The binder covers a patch of the target built from two helices, the edge of a strand and the loops beside them. The target is a DUF126 domain-containing protein from Alphaproteobacteria, and the binder is a 66-residue minibinder made of three helices and a short tail. Every structure and every outcome below is computed, not measured; the comparisons rest on predicted models judged at the interface.

Target sequence: MIRARILHGGAAQGEVLALDAPLSFWGAFDPRTGEIIDIHHPQKGVRIAGTILMMRETRGSGTAPGGMAEAIRLGTAPAAIILTKPDINLTIGALVAEVLYGKTCPVLSLDEESYAGLAVEQALAVHADGTITPLPRAVPG

Starting binder sequence: SSEPIKFMRKVFKKLRDRYKEELYSDYGSDYYDDLKELLKDAKKEAKKKYGVDFQDVFYEVFLFDN

Structure prediction before any mutation:
């Protein structure tokens, strides 16, 4: 059983999007579209909305809480964010959005071994107690 | 120099300080509820004391960078 540190709580599930480079929620991400817009990011053009976004760290600035909260408000944020290096600014953005809009984006951190084991999964469920479990694909029939 | 902007920065200093305390200890869900109450109180104070919506000042400081 893998249990994450809860930076901002909640339950979520979705397909894993494991980023190849850190993503800044200031300047590298467009909260109106949910798209990675930094031309130097290896996954430019990818939409993060509704994913379990995995990145070891963020490239944050003092304005990252605004970009995070706006993405949550607009419905373009990930379903959850999993890090290895905790980030206070993303976490505060999620908290503000919950208080203002009643919308949740859990922010969690894992040790490296647990992170690597989950980053290869196709989909994950994040539980309110901080446990994270793989989701099987739905099998029609 | 605006009083609502200074107010917003003080609110966020409190939030950051409380999250830093959590990172160094095993706080339970109580600190999370405390942070939510701090923000709810700050939202009320923004409107009552400064006549502004909290979200407008929040975005001015943390999104529009004016």
């Amino acid at each position: 059983m893998i249990r994450a540190r809860i930076l901002h709580g909640g339950a979520a599930q979705g397909e894993v999007l494991a980023l190849d480079a850190p993503l800044s929620f200031w300047g590298a991400f467009d909260p109106r579209t949910g798209e990675i817009i930094d031309i130097h990011h290896p996954q430019k053009g990818v939409r993060i909305a509704g994913t379990i976004l995995m990145m070891r760290e963020t490239r944050g600035s003092g304005t990252a809480p605004g970009g995070m909260a706006e993405a949550i408000r607009l419905g373009t944020a990930p379903a959850a964010i999993i890090l290895t290096k905790p980030d206070i600014n993303l976490t505060i953005g999620a908290l503000v959005a919950e208080v203002l809009y009643g919308k949740t984006c859990p922010v969690l951190s894992l040790d490296e071994e647990s992170y690597a084991g989950l980053a290869v999964e196709q989909a994950l469920a994040v539980h309110a107690d901080g446990t994270i479990t793989p989701l099987p694909r739905a099998v029609p029939g | 120099s605006s009083e609502p902007i200074k107010f917003m920065r003080k609110v966020f200093k409190k939030l950051r300080d409380r999250y830093k305390e959590e990172l160094y200890s095993d706080y339970g869900s109580d600190y999370y509820d405390d942070l939510k109450e701090l923000l709810k109180d700050a939202k009320k104070e923004a409107k009552k004391k400064y006549g502004v919506d909290f979200q407008d000042v929040f975005y001015e400081v943390f999104l529009f960078d004016n």

On the target, one helix offers a mostly greasy face: I88, T91, I92, L95, V96, V99 and L100, with the acid E98 at its side. A second helix contributes P65, G66, G67, A69 and E70. The strand supplies R5, I6, L7 and H8, and W26, P31 and R32 lie in loops.

In the starting model, binder helix 1 sets F12, L15, R16 and Y19 along the I88–V96 stretch. Helix 2 places L39 on target L95, V96 and V99, while K36 forms a salt bridge with target E98. Helix 3 brings F58 to P65, G66, A69 and V96, and Y59 hydrogen-bonds to E70 and Y101. Binder E22 faces the strand without a lasting contact. This design is the first baseline.

## Variant 1: E22Y+L63K

E22Y (helix 1) and L63K (tail loop) together are predicted to strengthen binding, and this variant becomes the baseline. E22 had no lasting partner; Y22 hydrogen-bonds through its backbone to target R5 and through its side chain to the backbone of I6. L63 gives up its contacts with target G66 and E70, and K63 only grazes W26 and T63. Nearby, binder F64 now reaches P31, G66 and G67. A plausible reason is that tyrosine pairs polar and aromatic character at the strand, though the two mutations are not separated.

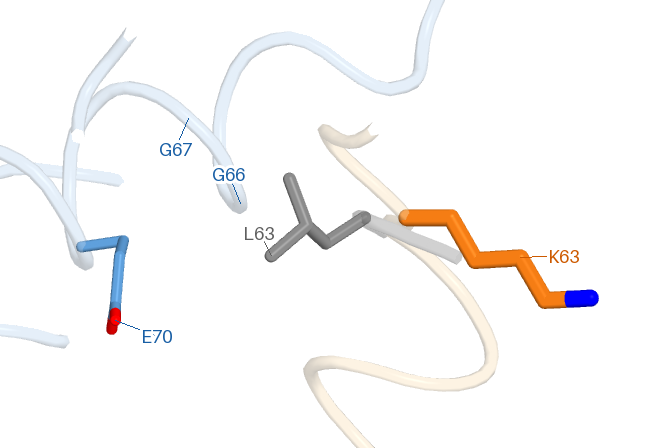
L63K in close-up, with the old side chain in gray, the new one in orange and target residues G66, G67 and E70 in blue. In every panel, a dashed line is a polar contact in that particular model; some don't hold up in repeat predictions, and the text doesn't count them.

## Variant 2: L23M+K36I

With L23M (helix 1) and K36I (helix 2), predicted affinity decreases sharply, and the baseline stays. L23 hydrogen-bonds to target R5 through its backbone and lies against P86 and I88; M23 keeps only P86. K36 forms a salt bridge with target E98 and touches V99, whereas I36 touches L95 instead. Isoleucine has no charge to offer E98, which probably contributes to the loss, but the share of each mutation is unknown.

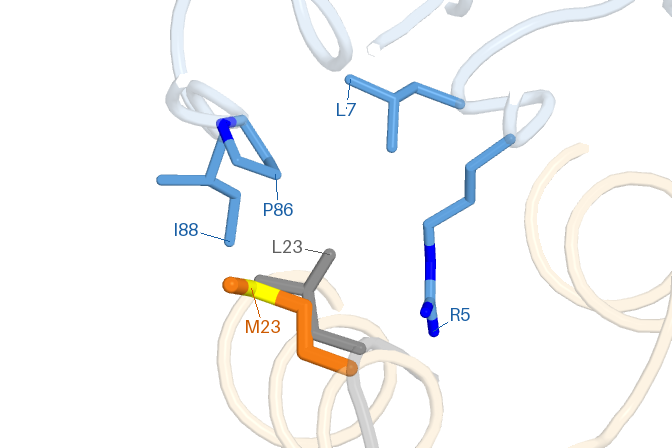
L23M in close-up, with target residues R5, L7, P86 and I88.

## Variant 3: L15Y+L23E+F58D

L15Y and L23E in helix 1, joined by F58D in helix 3, come out far behind in the prediction; the baseline is kept. Y15 still meets target I92, as L15 did. E23 loses the R5, P86 and I88 contacts, and D58 trades P65, G66, A69 and V96 for slight touches on E70, R73 and Y101. The whole binder shifts, and F12 loses I92. The likely problem is charge placed where greasy side chains had been, including an acid close to target E70.

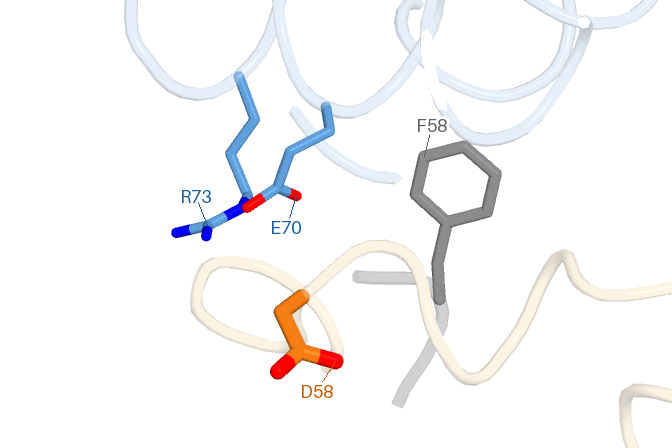
F58D in close-up, the old binder laid onto the new pose, with target residues E70 and R73.

## Variant 4: Y24W+L39M+F62L

Y24W (helix 1), L39M (helix 2) and F62L (tail loop) make a variant that is much less likely to bind, by the model. The baseline does not change. Y24 only grazed target R5, and W24 misses it. M39 keeps V96 and V99 but drops L95. F62 lay against G62, T63 and P65, while L62 has just a light touch on G66. Binder Y59 also loses its hydrogen bond to Y101. Leucine's smaller, non-aromatic side chain may cover the loop less well, but three mutations are mixed here.

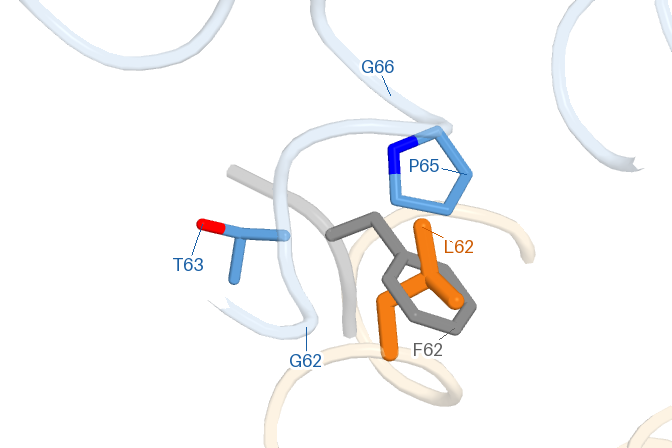
F62L in close-up, with target residues G62, T63, P65 and G66.

## Variant 5: Y24F+F64Q

Y24F (helix 1) and F64Q (tail loop) are together predicted to weaken binding by a large margin, so the baseline stands. Position 24 hardly changes: both tyrosine and phenylalanine only brush target R5. F64, in contrast, rests on P31, G66, G67 and E70, and Q64 retains just faint contact with W26 and T63. The contacts therefore point toward position 64, where a polar amide seems a poor replacement for an aromatic ring, although neither mutation is tested alone.

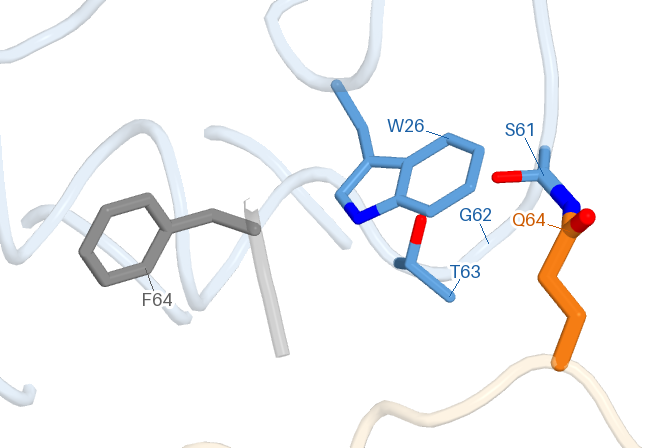
F64Q in close-up, the old binder laid onto the new pose, with target residues W26, S61, G62 and T63.

## Variant 6: Y22L+L39S

Y22L in helix 1 plus L39S in helix 2 is expected to be a far weaker binder, and the baseline is retained. L22 loses both hydrogen bonds that Y22 made, to target R5 and to the backbone of I6, and merely grazes R5. S39 holds on to V99 but not L95 or V96. Binder K43, F62 and F64 each lose a contact as well. Serine is small and polar, so it probably fills the greasy groove poorly; how much the loss of Y22 adds cannot be told.

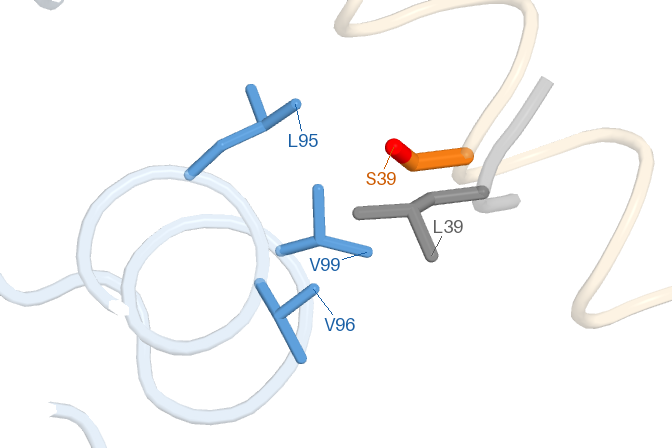
L39S in close-up, with target residues L95, V96 and V99.

## Variant 7: Y22K+L23K

Two neighboring helix 1 mutations, Y22K and L23K, put this variant behind in the prediction, and the baseline remains. Neither lysine keeps a lasting contact. Gone are the backbone hydrogen bonds from both positions to target R5, the side-chain bond from Y22 to the backbone of I6, and the L23 contacts with P86 and I88. Binder Y24 picks up R5 and Y27 picks up D129, which evidently does not compensate. Positive lysines beside the positive R5 are a likely mismatch.

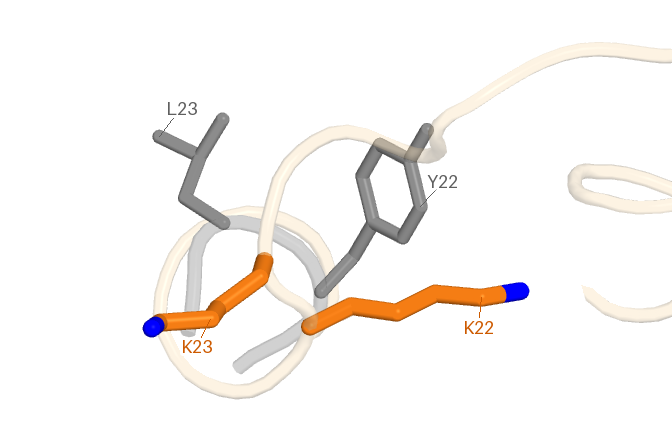
Y22K and L23K in close-up, the old binder laid onto the new pose, with no target residue close enough to be drawn.

## Variant 8: S25R+F64D

For S25R, in the loop after helix 1, and F64D, in the tail, predicted affinity falls steeply. The baseline is unchanged. S25 hydrogen-bonds to target R5 through its backbone, and R25 has no lasting contact. D64 likewise loses everything F64 touched: P31, G66, G67 and E70. Binder L23 also lets go of I88. An aspartate cannot replace the nonpolar surface of phenylalanine and would sit poorly near the acid E70, a reasonable though partial explanation.

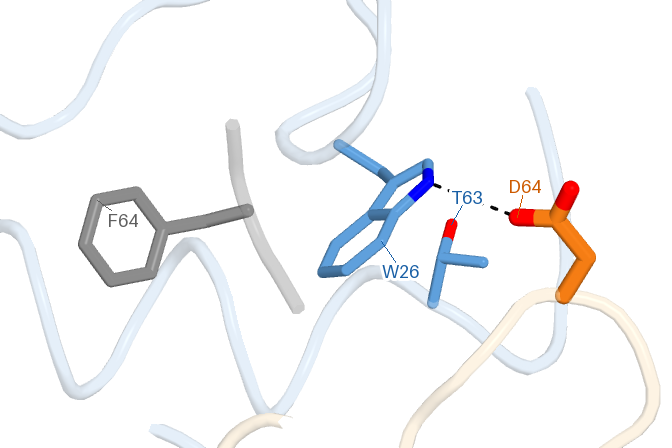
F64D in close-up, the old binder laid onto the new pose, with target residues W26 and T63.

## Variant 9: F12L+Y22W+F58I

F12L and Y22W in helix 1, with F58I in helix 3, are predicted to weaken binding, and the baseline holds. L12 only skims target V96, where F12 also met P65 and I92. W22 keeps the backbone hydrogen bond to R5 and gains L7, but loses the bond to the backbone of I6. I58 has light contacts with A69, V96, L100 and Y101, and binder Y59 loses G66 and both hydrogen bonds. Swapping two aromatic rings for smaller aliphatic side chains probably leaves the helices less well covered.

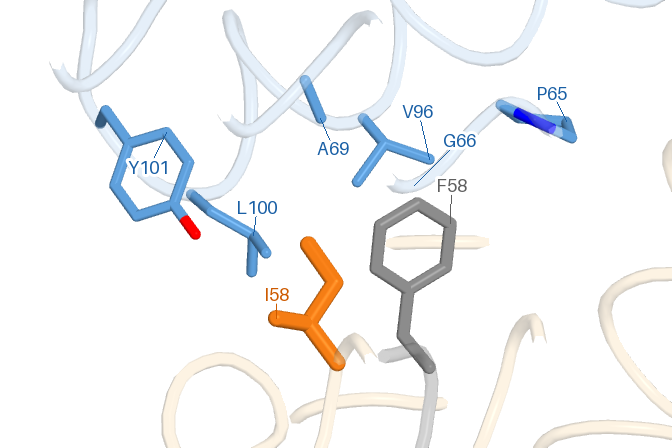
F58I in close-up, with target residues P65, G66, A69, V96, L100 and Y101.

## Variant 10: F12Y+L39F+F58W

F12Y, L39F and F58W, one mutation in each helix, give a variant that the model rates much less likely to bind; the baseline is not replaced. Y12 keeps target P65 and I92 but loses V96. F39 keeps all of L39's contacts and adds L100. W58 meets V96 and L100, giving up P65, G66 and A69, while binder Y59 again loses G66 and its hydrogen bonds to E70 and Y101. More aromatic bulk does not help here, perhaps because larger side chains disturb their neighbors.

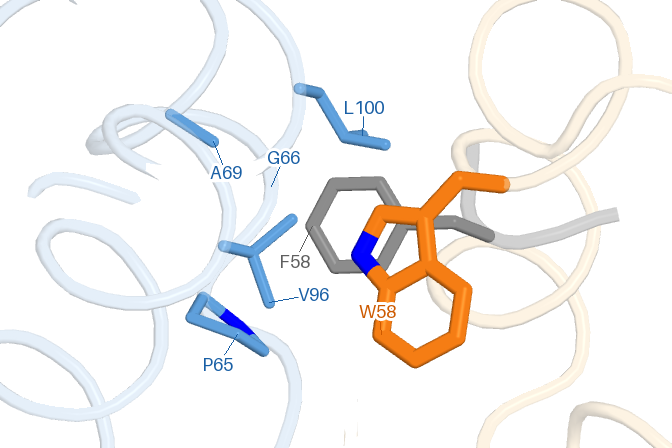
F58W in close-up, with target residues P65, G66, A69, V96 and L100.

## Variant 11: L39A+Q55R

L39A (helix 2) and Q55R (helix 3) come out well behind in the prediction, and the baseline carries on. A39 reaches only V99 of the three target residues L39 covered, losing L95 and V96. R55 keeps Q55's contact with L100 and adds Y101. Elsewhere, binder Y59 loses its hydrogen bond to Y101, and F64 loses P31 and G66. Alanine is probably too small for this greasy site, though the arginine's effect is not isolated.

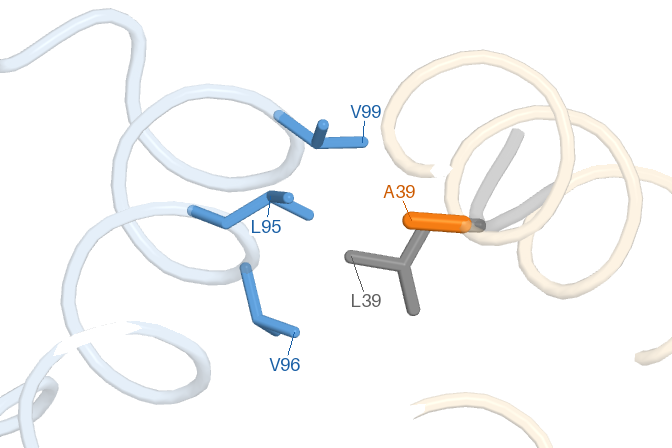
L39A in close-up, with target residues L95, V96 and V99.

## Variant 12: Y22F+Q55K

With Y22F in helix 1 and Q55K in helix 3, predicted binding is essentially unchanged, so the baseline is not updated. F22 retains the backbone hydrogen bond to target R5 but cannot make the side-chain bond to the backbone of I6, having no hydroxyl. K55 keeps L100 and adds Y101, and binder Y32 gains I6 and L7. These gains may offset the lost bond, but the pair cannot show what either mutation does alone.

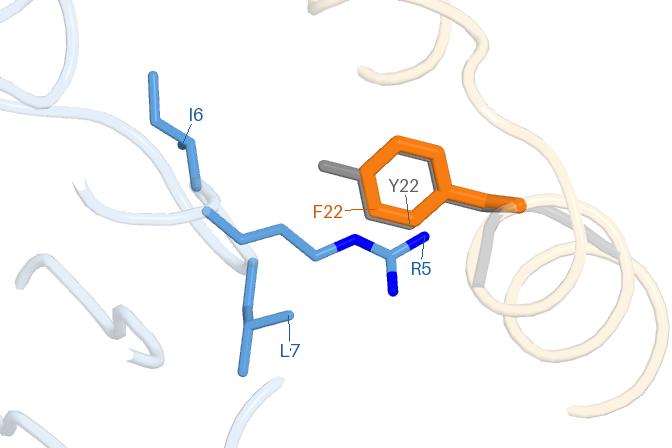
Y22F in close-up, with target residues R5, I6 and L7.

## Variant 13: K40A+F64M

K40A in helix 2, tested with F64M in the tail, is expected to be a weaker binder, and the baseline stays in place. Position 40 looks alike before and after, with only a light touch on target V99. M64 still meets G66 and G67 but loses P31 and E70. Methionine is nonpolar yet lacks a ring, which may be why it covers less of this surface; the contacts direct attention to position 64 without proving its role.

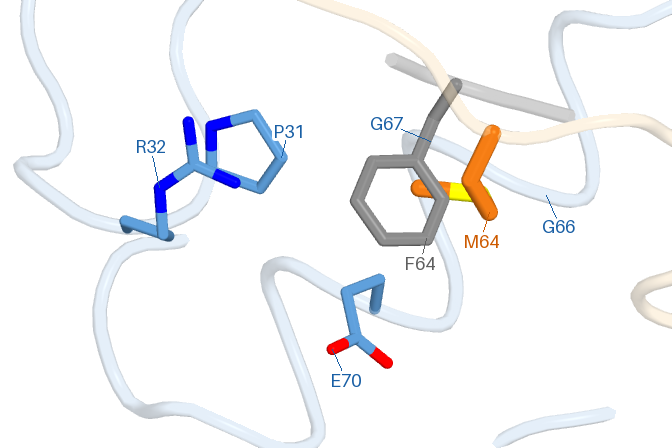
F64M in close-up, with target residues P31, R32, G66, G67 and E70.

## Variant 14: L15V+Y22V+K36F

L15V and Y22V in helix 1, plus K36F in helix 2, greatly lower predicted affinity. The baseline is kept. In it, L15 touches target I92, Y22 bonds to R5 and the backbone of I6, and K36 pairs with E98. The model of the variant is too uncertain to say what the new side chains do, so contacts cannot explain the result. Phenylalanine certainly lacks the charge that K36 offers E98, but that is only one possible factor.

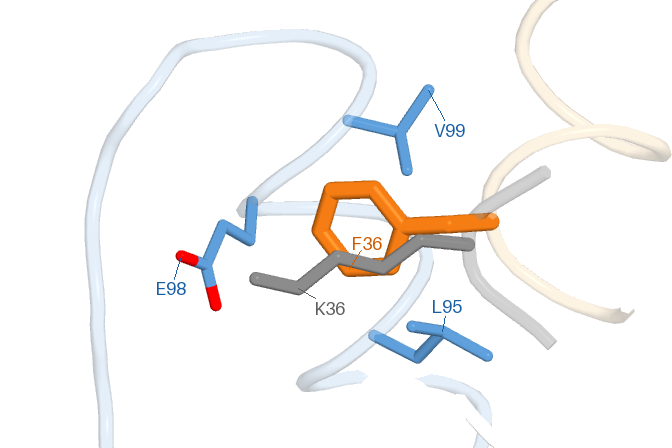
K36F in close-up, with target residues L95, E98 and V99.

## Variant 15: L39D+Y59R

L39D in helix 2 and Y59R in helix 3 are together predicted to weaken binding severely, leaving the baseline as it was. L39 lies against target L95, V96 and V99; Y59 rests on G66 and E70 and hydrogen-bonds to E70 and Y101. Here too the binder's placement is unreliable, so the new contacts cannot be read. A charged aspartate is a likely misfit among those greasy residues, while the part played by R59 stays open.

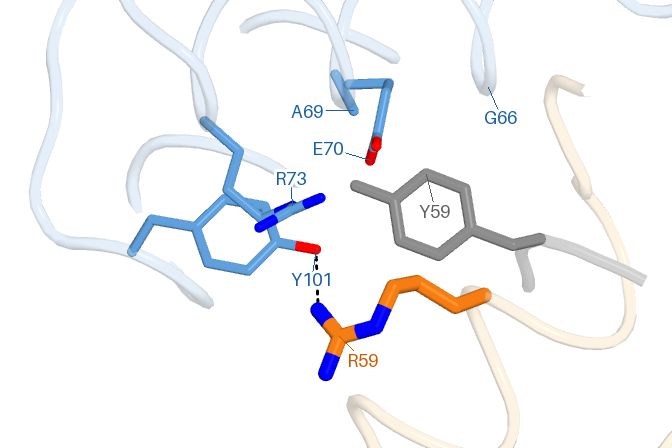
Y59R in close-up, with target residues G66, A69, E70, R73 and Y101.

## Variant 16: Y32L+F62L

Y32L (helix 2) and F62L (tail loop) come out ahead in the prediction, and the pair becomes the baseline. Y32 hydrogen-bonds to target H8 and lies against it; L32 turns to I6 instead. L62 keeps P65 but loses G62 and T63. Binder Y22 gains side-chain contact and a hydrogen bond with R5, while L23 loses its backbone bond there and F64 loses P31 and G66. Leucine's greasy side chain suits I6, a possible source of the gain, but the mixed contacts do not settle it.

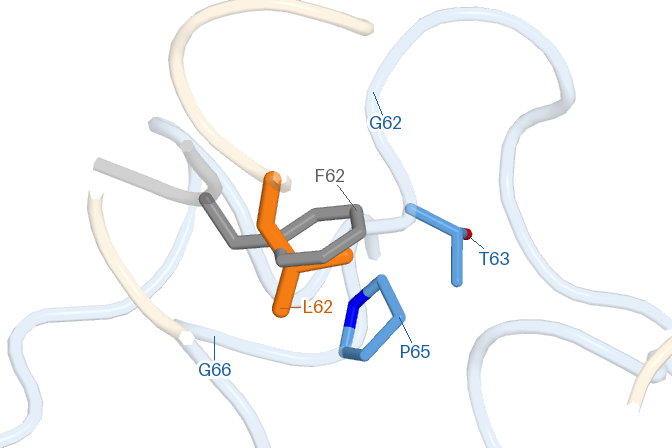
F62L in close-up, with target residues G62, T63, P65 and G66.

## Variant 17: L15V+Y19A

L15V and Y19A, both in helix 1, make the variant much less likely to bind, by the model, so the new baseline stands. L15 rests on target L95 in this baseline, and V15 only skims it. Y19 covers I88, T91 and I92; A19 keeps I88 and I92 but loses T91. Binder L23 regains its backbone bond to R5, while Y22 moves from R5 and I6 to L7. Both replacements are smaller, which probably thins the cover over the target helix.

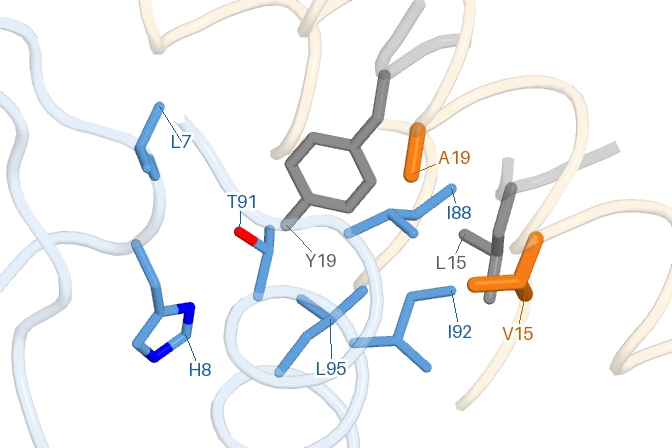
L15V and Y19A in close-up, with target residues L7, H8, I88, T91, I92 and L95.

## Variant 18: K20E+S29L+L62F

K20E in helix 1, S29L in helix 2 and L62F in the tail are predicted to strengthen binding, and they are carried forward as the baseline. E20 has less contact with target I88 than K20 did. S29 had no lasting partner, and L29 now meets I6. F62 regains G62 and T63 while keeping P65, and binder F64 recovers P31 and G67. Added nonpolar cover at I6 and the loop is a likely contributor, but the three effects are not separated.

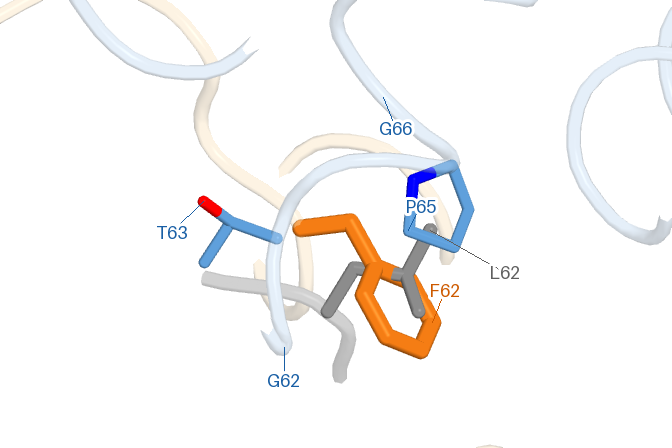
L62F in close-up, with target residues G62, T63, P65 and G66.

## Variant 19: D65F+N66Q

D65F and N66Q, neighbors at the end of the tail, leave predicted affinity about where it was, and the baseline stays. D65 forms a salt bridge with target R32; F65 gives that up and rests on W26. N66 only grazed W26, whereas Q66 hydrogen-bonds to R32 through its backbone. One set of contacts appears to stand in for the other, which would fit the flat result.

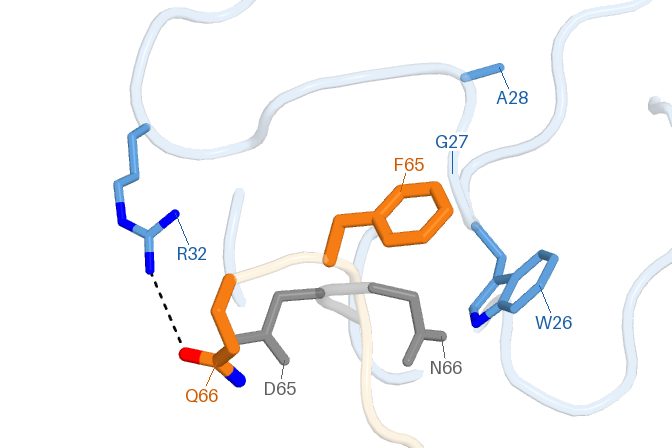
D65F and N66Q in close-up, with target residues W26, G27, A28 and R32.

## What this target wants from a binder

The best design is the baseline set by variant 18. It differs from the start by K20E, E22Y, S29L, Y32L and L63K, and is predicted to bind much more strongly.

Final binder sequence: SSEPIKFMRKVFKKLRDRYEEYLYSDYGLDYLDDLKELLKDAKKEAKKKYGVDFQDVFYEVFKFDN

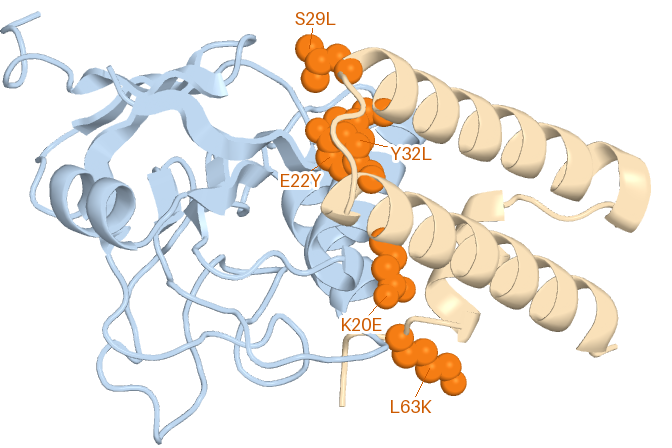
The whole final complex, with the target in pale blue, the binder in pale orange and the side chains that differ from the start as orange spheres.

The predictions favor a greasy core with polar contacts at its rim. Position 39 should face target L95, V96 and V99 as leucine: methionine, serine, phenylalanine, alanine and aspartate all appear in much weaker variants, though never alone. Positions 12, 15, 19 and 58 favor the original phenylalanine, leucine, tyrosine and phenylalanine against the helices. Smaller, larger or charged replacements there accompany losses, again always in combination.

Along the strand, position 22 favors an aromatic residue. Tyrosine arrives with a gain, and phenylalanine sits in a variant that holds level; tryptophan, which comes with two other mutations, does not. Leucine, valine and lysine also accompany losses. Position 23 favors leucine over methionine, glutamate or lysine. Leucines at 29 and 32 both meet target I6 in improved variants, so more nonpolar cover there looks promising.

In the tail, position 64 favors phenylalanine over glutamine, aspartate or methionine. Position 62 is less clear: leucine appears in one losing and one winning variant, and the return to phenylalanine comes with a further gain. Position 65 seems tolerant, since the salt bridge to R32 can be exchanged for other contacts without a predicted change.

At the rim, a lysine at position 36 to pair with target E98 looks worth keeping, as does Y59 with its bonds to E70 and Y101, although each rests on few, mixed tests. The main things to avoid are charged or small polar side chains in the greasy core, lysines beside target R5, and the assumption that extra aromatic bulk will always help.